# Changes to a minibinder against Curvibacter acyl carrier protein

The target was acyl carrier protein from Curvibacter, possibly a single domain of it: MNIEHQVQQILIDKFHVDRALIQPGATLQDLGLDSLSLMEFVFALEDAFTVRIPEERVESARERLTLEELCSIIREHVGQHSAA

The starting minibinder was: PPPLPELPPMTRAVIMLGREAYRIFGLGEELRPDFEAWERFARSGRATGDEQLEALRRVFARKLSPELAAEVIARLRRRAARIVAQQ

Computed backbone of the complex, before any changes:
């Protein structure tokens, strides 16, 4: 499964982010998500990957968290749940 | 030693989501005392999830518009219900 591809599709399909803005180094702020949309985006990721993203990891989402880093966080937690 | 108190599932979900929203909306140190008081209220066992969420709305409304605070809380309510249903 390609986590990056799924995250990209969620951004395009549910949040209508311009595909051209979706780069690994883009911050969540660069994508133009306001705080309400960002909260919903986090919820959508948790649902799609069956994970819980710790709130302290989300705090940096307003400042410096890139899509690449977000995917790394998801991968870390999916691996814990999919150890079976 | 005595067992630690367990929180009801709805209360755990509401507190978890409230903390997450507080950080996402960047509410900062100005509202920290109000948020901590809210968390103590929620943990007290004296409030339903609905009462916990209404109290949280009032905390958020001190910095967010009343309309935005209400919308945030409505989404937290739906999310909390979903989390509890998945247990």
């Amino acid at each position: 499964m390609n986590i990056e591809h799924q995250v990209q599709q969620i951004l395009i399909d549910k949040f209508h982010v311009d595909r051209a803005l979706i780069q690994p180094g883009a911050t969540l702020q660069d994508l133009g998500l306001d705080s309400l949309s960002l909260m919903e985006f986090v919820f959508a990721l948790e649902d799609a990957f069956t994970v819980r993203i710790p709130e302290e990891r989300v705090e940096s989402a307003r400042e410096r968290l890139t899509l690449e880093e977000l995917c790394s966080i998801i991968r870390e937690h999916v691996g814990q749940h999919s150890a079976a | 030693p005595p067992p630690l108190p367990e929180l009801p599932p709805m209360t755990r979900a509401v507190i978890m989501l409230g903390r997450e929203a507080y950080r996402i909306f960047g509410l900062g140190e100005e509202l920290r005392p109000d948020f901590e008081a809210w968390e103590r209220f929620a943990r007290s066992g004296r409030a339903t999830g609905d009462e916990q969420l209404e109290a949280l709305r009032r905390v958020f409304a001190r910095k967010l518009s009343p309309e935005l605070a209400a919308e945030v809380i409505a989404r937290l309510r739906r999310r909390a219900a979903r989390i509890v249903a998945q247990q």

All structures and outcomes were computed rather than measured, so read each effect on binding as a prediction.

1. The predicted effect of F25W+L76F on binding was strongly negative relative to the parent, here the starting design. Binder Phe25 had rested against target Ser35 and Leu36, and binder Leu76 against target Met39 and Phe43. The candidate could not be placed reliably; perhaps the larger side chains did not fit this mostly hydrophobic surface.

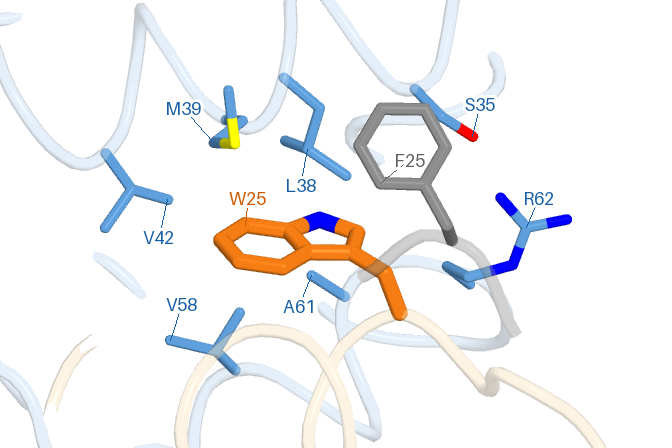
F25W overlaid on the parent's pose near target Ser35, Leu38 and Met39, with the old side chain gray, the new one orange and target residues blue. Each close-up shows one of several predicted models, with close polar atoms joined by dashes; the text counts only contacts that most of the models share.

2. For G26L+V72A, the prediction was that binding went down. The binder's loop residue Gly26 had only grazed target Arg62, while its Val72 had leaned on target Met39. No dependable pose emerged. Alanine may have covered the methionine less well, or the loop may have needed glycine's flexibility.

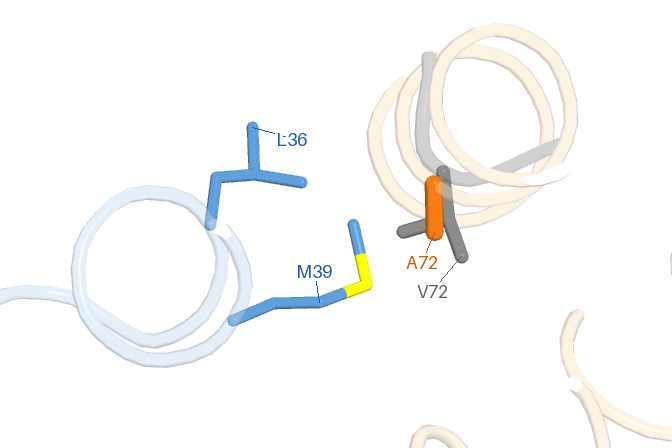
V72A beside target Leu36 and Met39.

3. With R79V+I83K in place, the target was predicted to be engaged far worse than by the parent. Binder Arg79 had lain against target Phe43, hydrogen-bonded to its backbone and formed salt bridges with target Glu46 and Asp47; binder Ile83 had no lasting contact. The new pose was uncertain, but a valine side chain could supply none of those polar interactions.

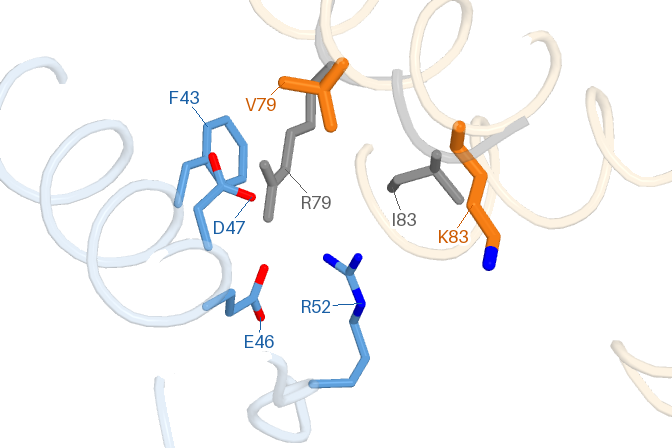
R79V+I83K overlaid on the parent's pose, with target Phe43, Glu46, Asp47 and Arg52.

4. E71W+R75W was flagged for a large drop in predicted affinity. Binder Glu71 and Arg75 had both touched target Leu36, and the arginine had also crossed target Met39 and paired with Glu40. The complex was not modelled with confidence. Losing that charge pair and fitting bulky indoles a helical turn apart were both plausible costs.

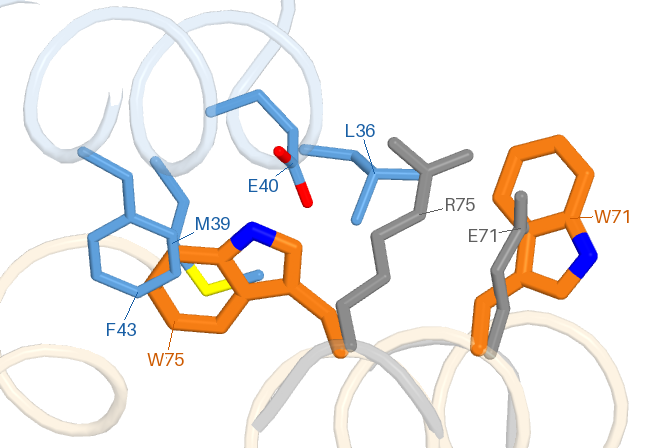
E71W+R75W superposed on the parent's pose, with target Leu36, Met39, Glu40 and Phe43.

5. M16Q+R79Y had a strongly negative effect on computed binding. It replaced binder Met16, which had contacted target Arg52, along with the arginine that bridged to target Glu46 and Asp47. Tyrosine could in principle pack against target Phe43 but lacked the charge, and there was no trustworthy pose to inspect.

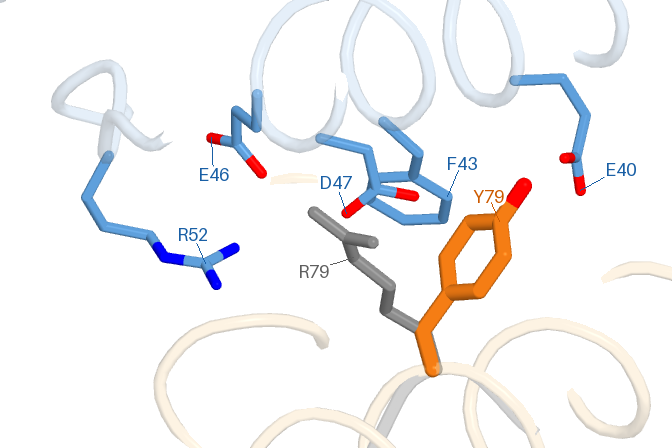
R79Y overlaid on the parent's pose near target Phe43, Glu46 and Asp47.

6. The call for E71D+V72K was that predicted binding fell sharply. The changes shortened the binder side chain touching target Leu36 and put a charge where valine had met target Met39. Lysine probably suited that nonpolar spot poorly, although the candidate's placement was too uncertain to show it.

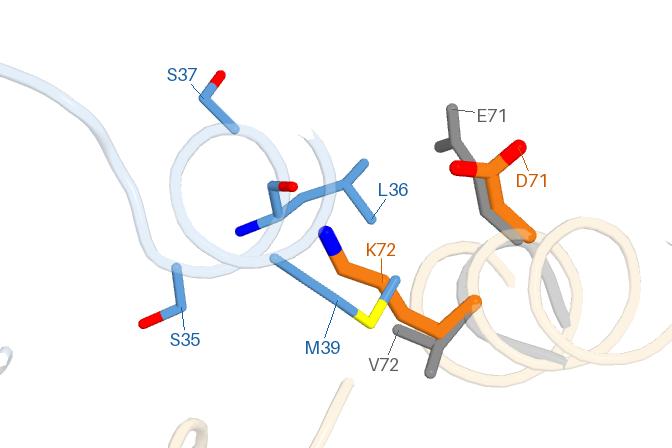
E71D+V72K superposed on the parent's pose near target Leu36 and Met39.

7. With G26K+R79W, modelled engagement was far weaker than the parent's. The binder again gave up its loop glycine and its Arg79, and no convincing complex resulted. Tryptophan offered a broad surface but no positive charge for target Glu46 and Asp47, which may have mattered more.

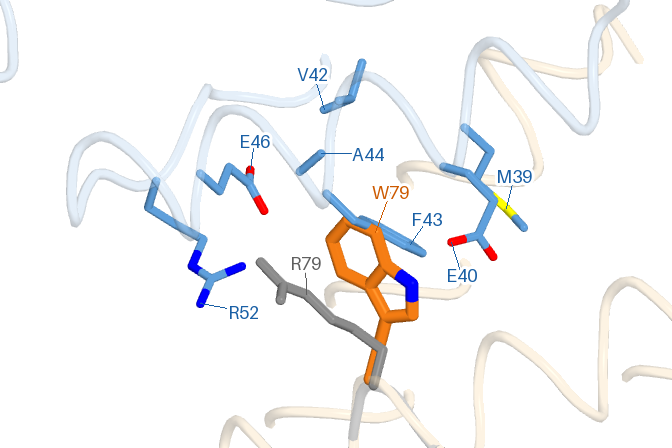
R79W overlaid on the parent's pose among target Glu40, Phe43, Glu46 and Arg52.

8. M16Y+E20Y registered a large rise in predicted affinity. Binder Tyr16 kept methionine's contact with target Arg52 and added hydrogen bonds to target Glu46 and the Ile53 backbone. Binder Glu20 had sat near the like-charged target Glu46, whereas Tyr20 packed against target Val42, Phe43, Glu55 and Val58. Nearby, binder Arg19 gained a salt bridge to target Glu55. Relief of repulsion, new packing and hydrogen bonding could all have contributed. This candidate became the parent.

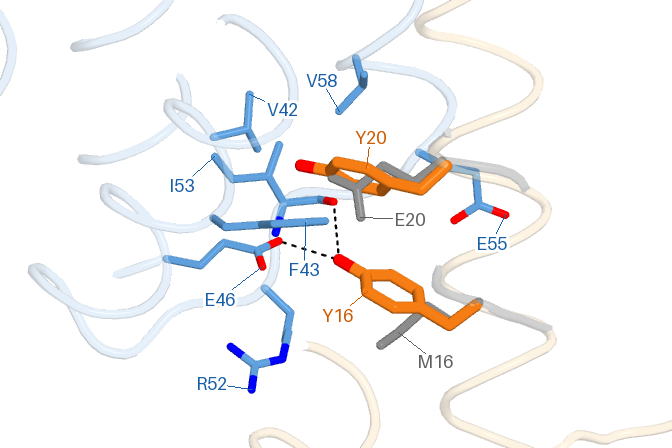
M16Y+E20Y with target Val42, Phe43, Glu46, Arg52, Ile53, Glu55 and Val58.

9. The effect of R23Q+F25Y on predicted binding was negative. Binder Gln23 still touched target Glu55 and Glu59, but lost arginine's salt bridge to Glu59 and the backbone hydrogen bond with target Arg62. Binder Tyr25 stayed on target Ser35 and traded packing against Leu36 for a hydrogen bond to its backbone, apparently without making up the difference.

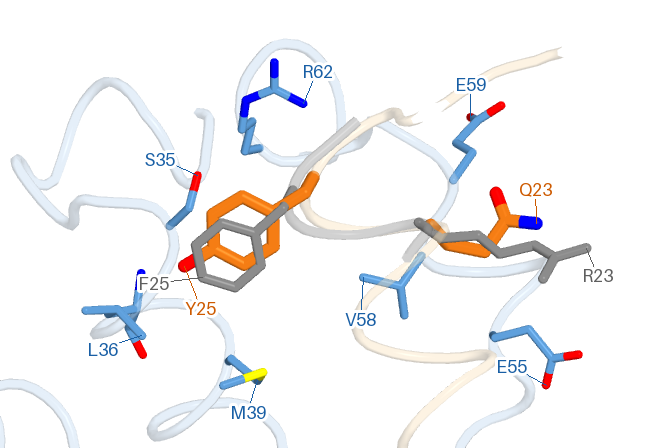
R23Q+F25Y beside target Ser35, Leu36, Glu55, Glu59 and Arg62.

10. For R23K+R79T, computed binding was far down. Lysine preserved the charge that had paired with target Glu59, though with less reach, while threonine removed the charge facing target Glu46 and Asp47. Without a reliable pose, it remained unclear whether lysine could stand in for binder Arg23.

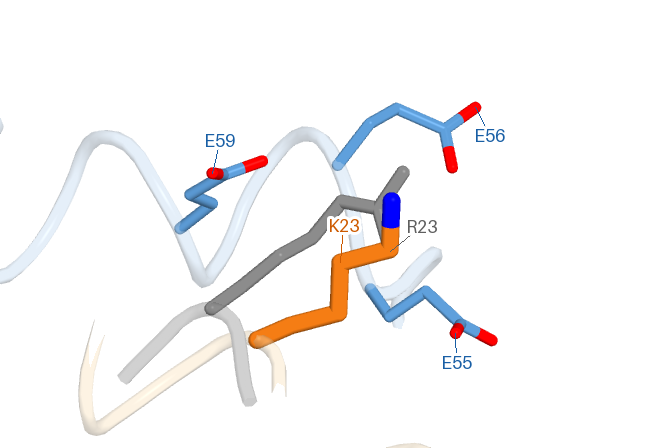
R23K near target Glu55, Glu56 and Glu59.

11. With R79G+A80L in place, the binder was expected to hold the target far less well than the parent did. Binder Ala80 had made no persistent contact, and glycine stripped away the neighbouring arginine's side chain. Glycine may also have loosened the helix; the binding geometry was unresolved.

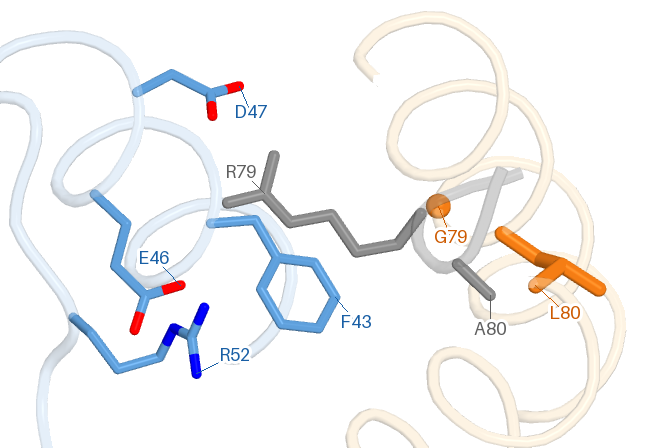
R79G+A80L with target Phe43, Glu46, Asp47 and Arg52.

12. R23H+R79L came back with much lower predicted affinity. Binder His23 hydrogen-bonded to target Glu59 in place of the salt bridge. Binder Leu79 still lay on target Phe43 but lost arginine's polar contacts, suggesting that packing alone was insufficient there. Binder Tyr16 also lost its bond to target Ile53, and binder Arg19 let go of target Glu55.

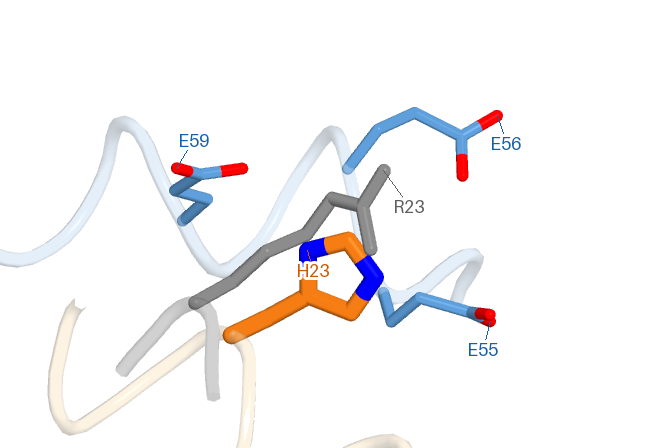
R23H beside target Glu55, Glu56 and Glu59.

13. The modelled effect of R75F+R82L on binding was strongly negative. Binder Phe75 retained arginine's packing and also reached target Phe43, but forfeited the salt bridge to target Glu40. Binder Leu82 made no stable contact where arginine had paired with target Asp47. The binder's Tyr16 and Arg19 suffered the same losses as in the previous candidate. Extra hydrophobic contact seemed a poor exchange for charge pairing.

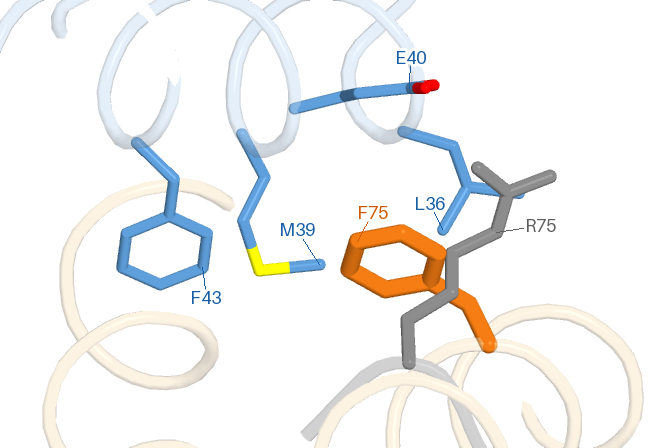
R75F with target Leu36, Met39, Glu40 and Phe43.

14. The prediction for I24Q+F25L was a steep fall in binding. Binder Ile24 had nestled against target Ser35, Met39 and Val58, with binder Phe25 alongside on target Ser35 and Leu36. A polar amide and a smaller hydrophobe probably filled this patch less well, though no secure pose was available to confirm it.

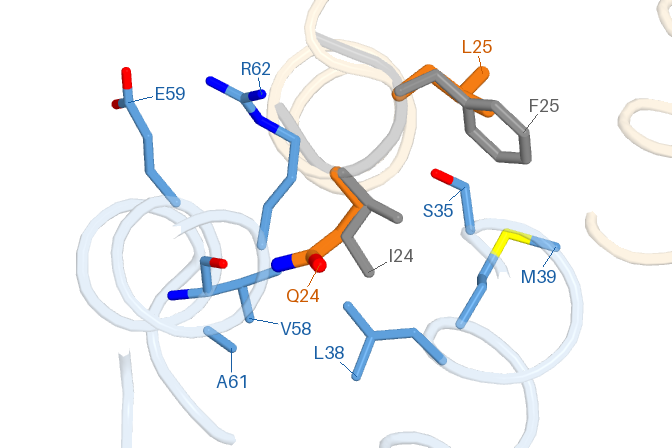
I24Q+F25L overlaid on the parent's pose near target Ser35, Leu38, Met39 and Val58.

15. With A21K+R79M, predicted engagement was far worse than the parent's. Binder Ala21 had only brushed target Met39, so lysine may have brought unwelcome bulk and charge. Methionine mimicked much of binder Arg79's length but could not form its salt bridges. The candidate found no well-defined position on the target.

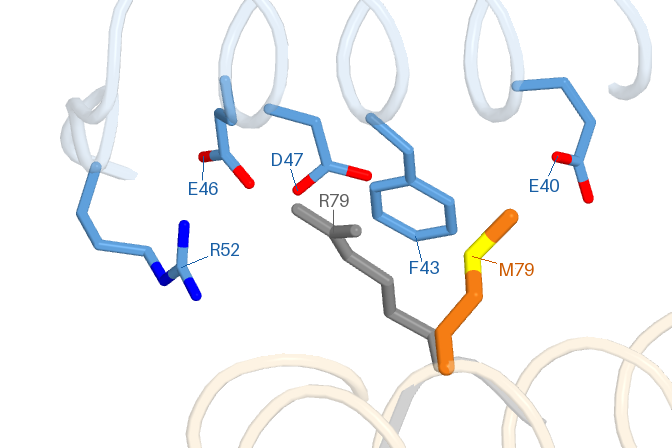
R79M superposed on the parent's pose near target Phe43, Glu46 and Asp47.

16. Y20L+A74R was flagged for a large gain in predicted affinity. Binder Leu20 kept tyrosine's contacts with target Glu55 and Val58 but gave up Val42 and Phe43, and binder position 74 had no regular partner before or after. Binder Tyr16 gained packing on target Glu46, and binder Arg23 on target Glu56, while other contacts lapsed, including binder Leu76 on target Phe43. The contacts did not readily explain the gain. Leucine may have fitted more easily, or the added positive charge may have suited the acidic target. Both changes were carried forward in the new parent.

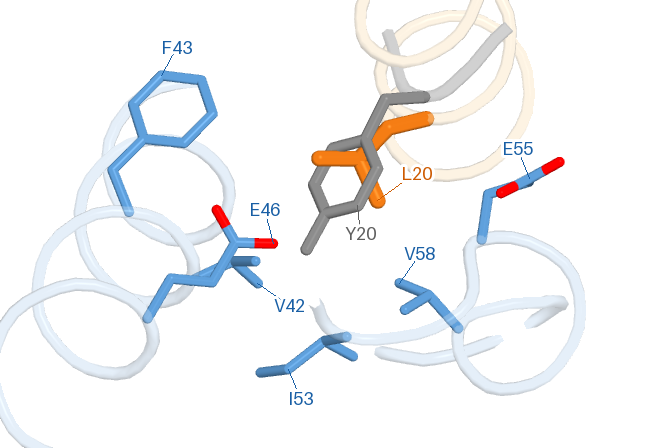
Y20L among target Val42, Phe43, Glu46, Glu55 and Val58.

17. The effect of A61R+A70E on computed binding was roughly neutral. Neither binder position made sustained contact with the target before or after, and the added charges cancelled, which was consistent with so little difference. The parent was retained.

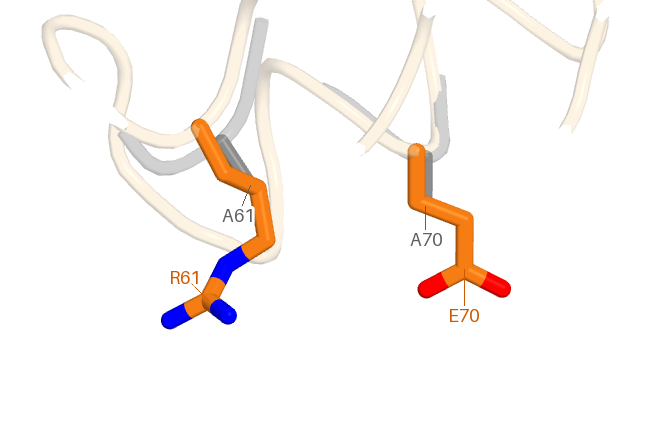
A61R+A70E, with no target residue close enough to be drawn.

18. For R19S+L20G, the call was much weaker predicted binding. Binder Arg19 had formed a salt bridge with target Glu55, and binder Leu20 had covered target Glu55 and Val58. The pose became uncertain. Such short replacements presumably gave up those contacts, and glycine may have destabilized the binder's first helix.

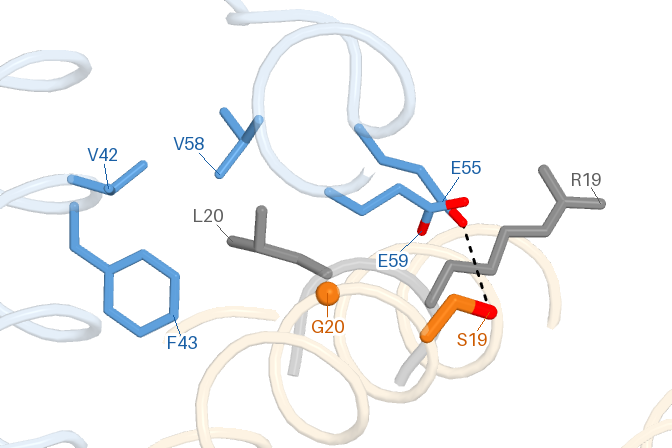
R19S+L20G near target Val42, Phe43, Glu55 and Val58.

19. With R19N+R23Y in place, the target was predicted to be engaged worse than by the parent. Binder Asn19 still touched target Glu55, and binder Tyr23 lay against target Glu55 and Glu59, but the salt bridges were gone, as was Arg23's hydrogen bond to the target's Glu55 backbone. Neutral contact with these acids appeared less useful than opposite charge.

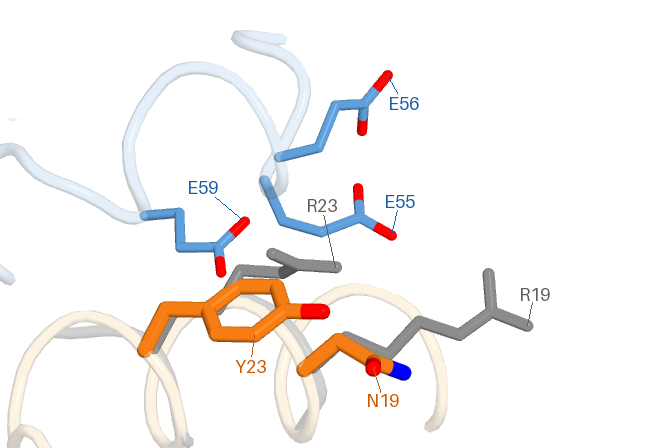
R19N+R23Y with target Glu55, Glu56 and Glu59.

The best design overall was candidate 16, which carried M16Y+E20L+A74R relative to the start and was predicted to bind far better, with a confidently modelled interface: PPPLPELPPMTRAVIYLGRLAYRIFGLGEELRPDFEAWERFARSGRATGDEQLEALRRVFARKLSPELAAEVIRRLRRRAARIVAQQ

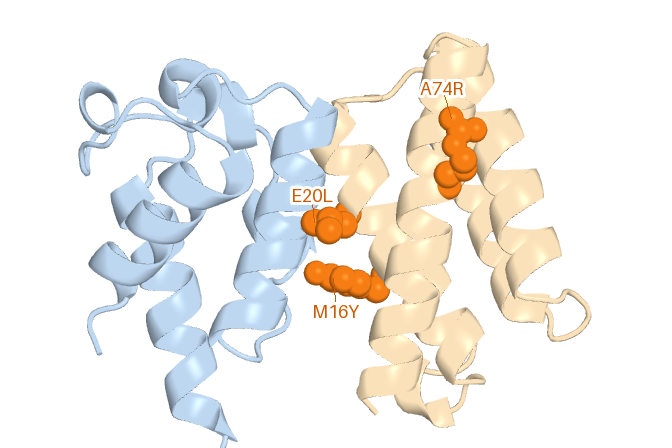
The whole final complex, with the target pale blue, the binder pale orange and the side chains of M16Y+E20L+A74R as orange spheres.

The predictions favored a binder that covered the target's hydrophobic patch and met the surrounding acids with arginines, using its first and fourth helices. In the middle, binder Leu17, Leu20, Ile24, Phe25, Val72 and Leu76 supplied nonpolar side chains for target Leu36, Leu38, Met39, Phe43 and Val58. Around them, binder Arg19 paired with target Glu55, Arg23 with target Glu59, Arg75 and Arg78 with target Glu40, Arg79 with target Glu46 and Asp47, and Arg82 with target Asp47. The better designs also had a tyrosine at binder position 16, able both to pack and to hydrogen-bond, and an uncharged, hydrophobic residue at position 20 instead of an acid near target Glu46.

The predictions disfavored replacing the interface arginines, above all binder Arg79: every candidate lacking it fared far worse, whether the substitute was small, polar, aliphatic or aromatic. They also went against tryptophans at the contact positions tried, polar or charged residues in the hydrophobic middle, and glycines in the contacting helices. Because the changes always came in pairs, each of these preferences remained an inference from the overall pattern.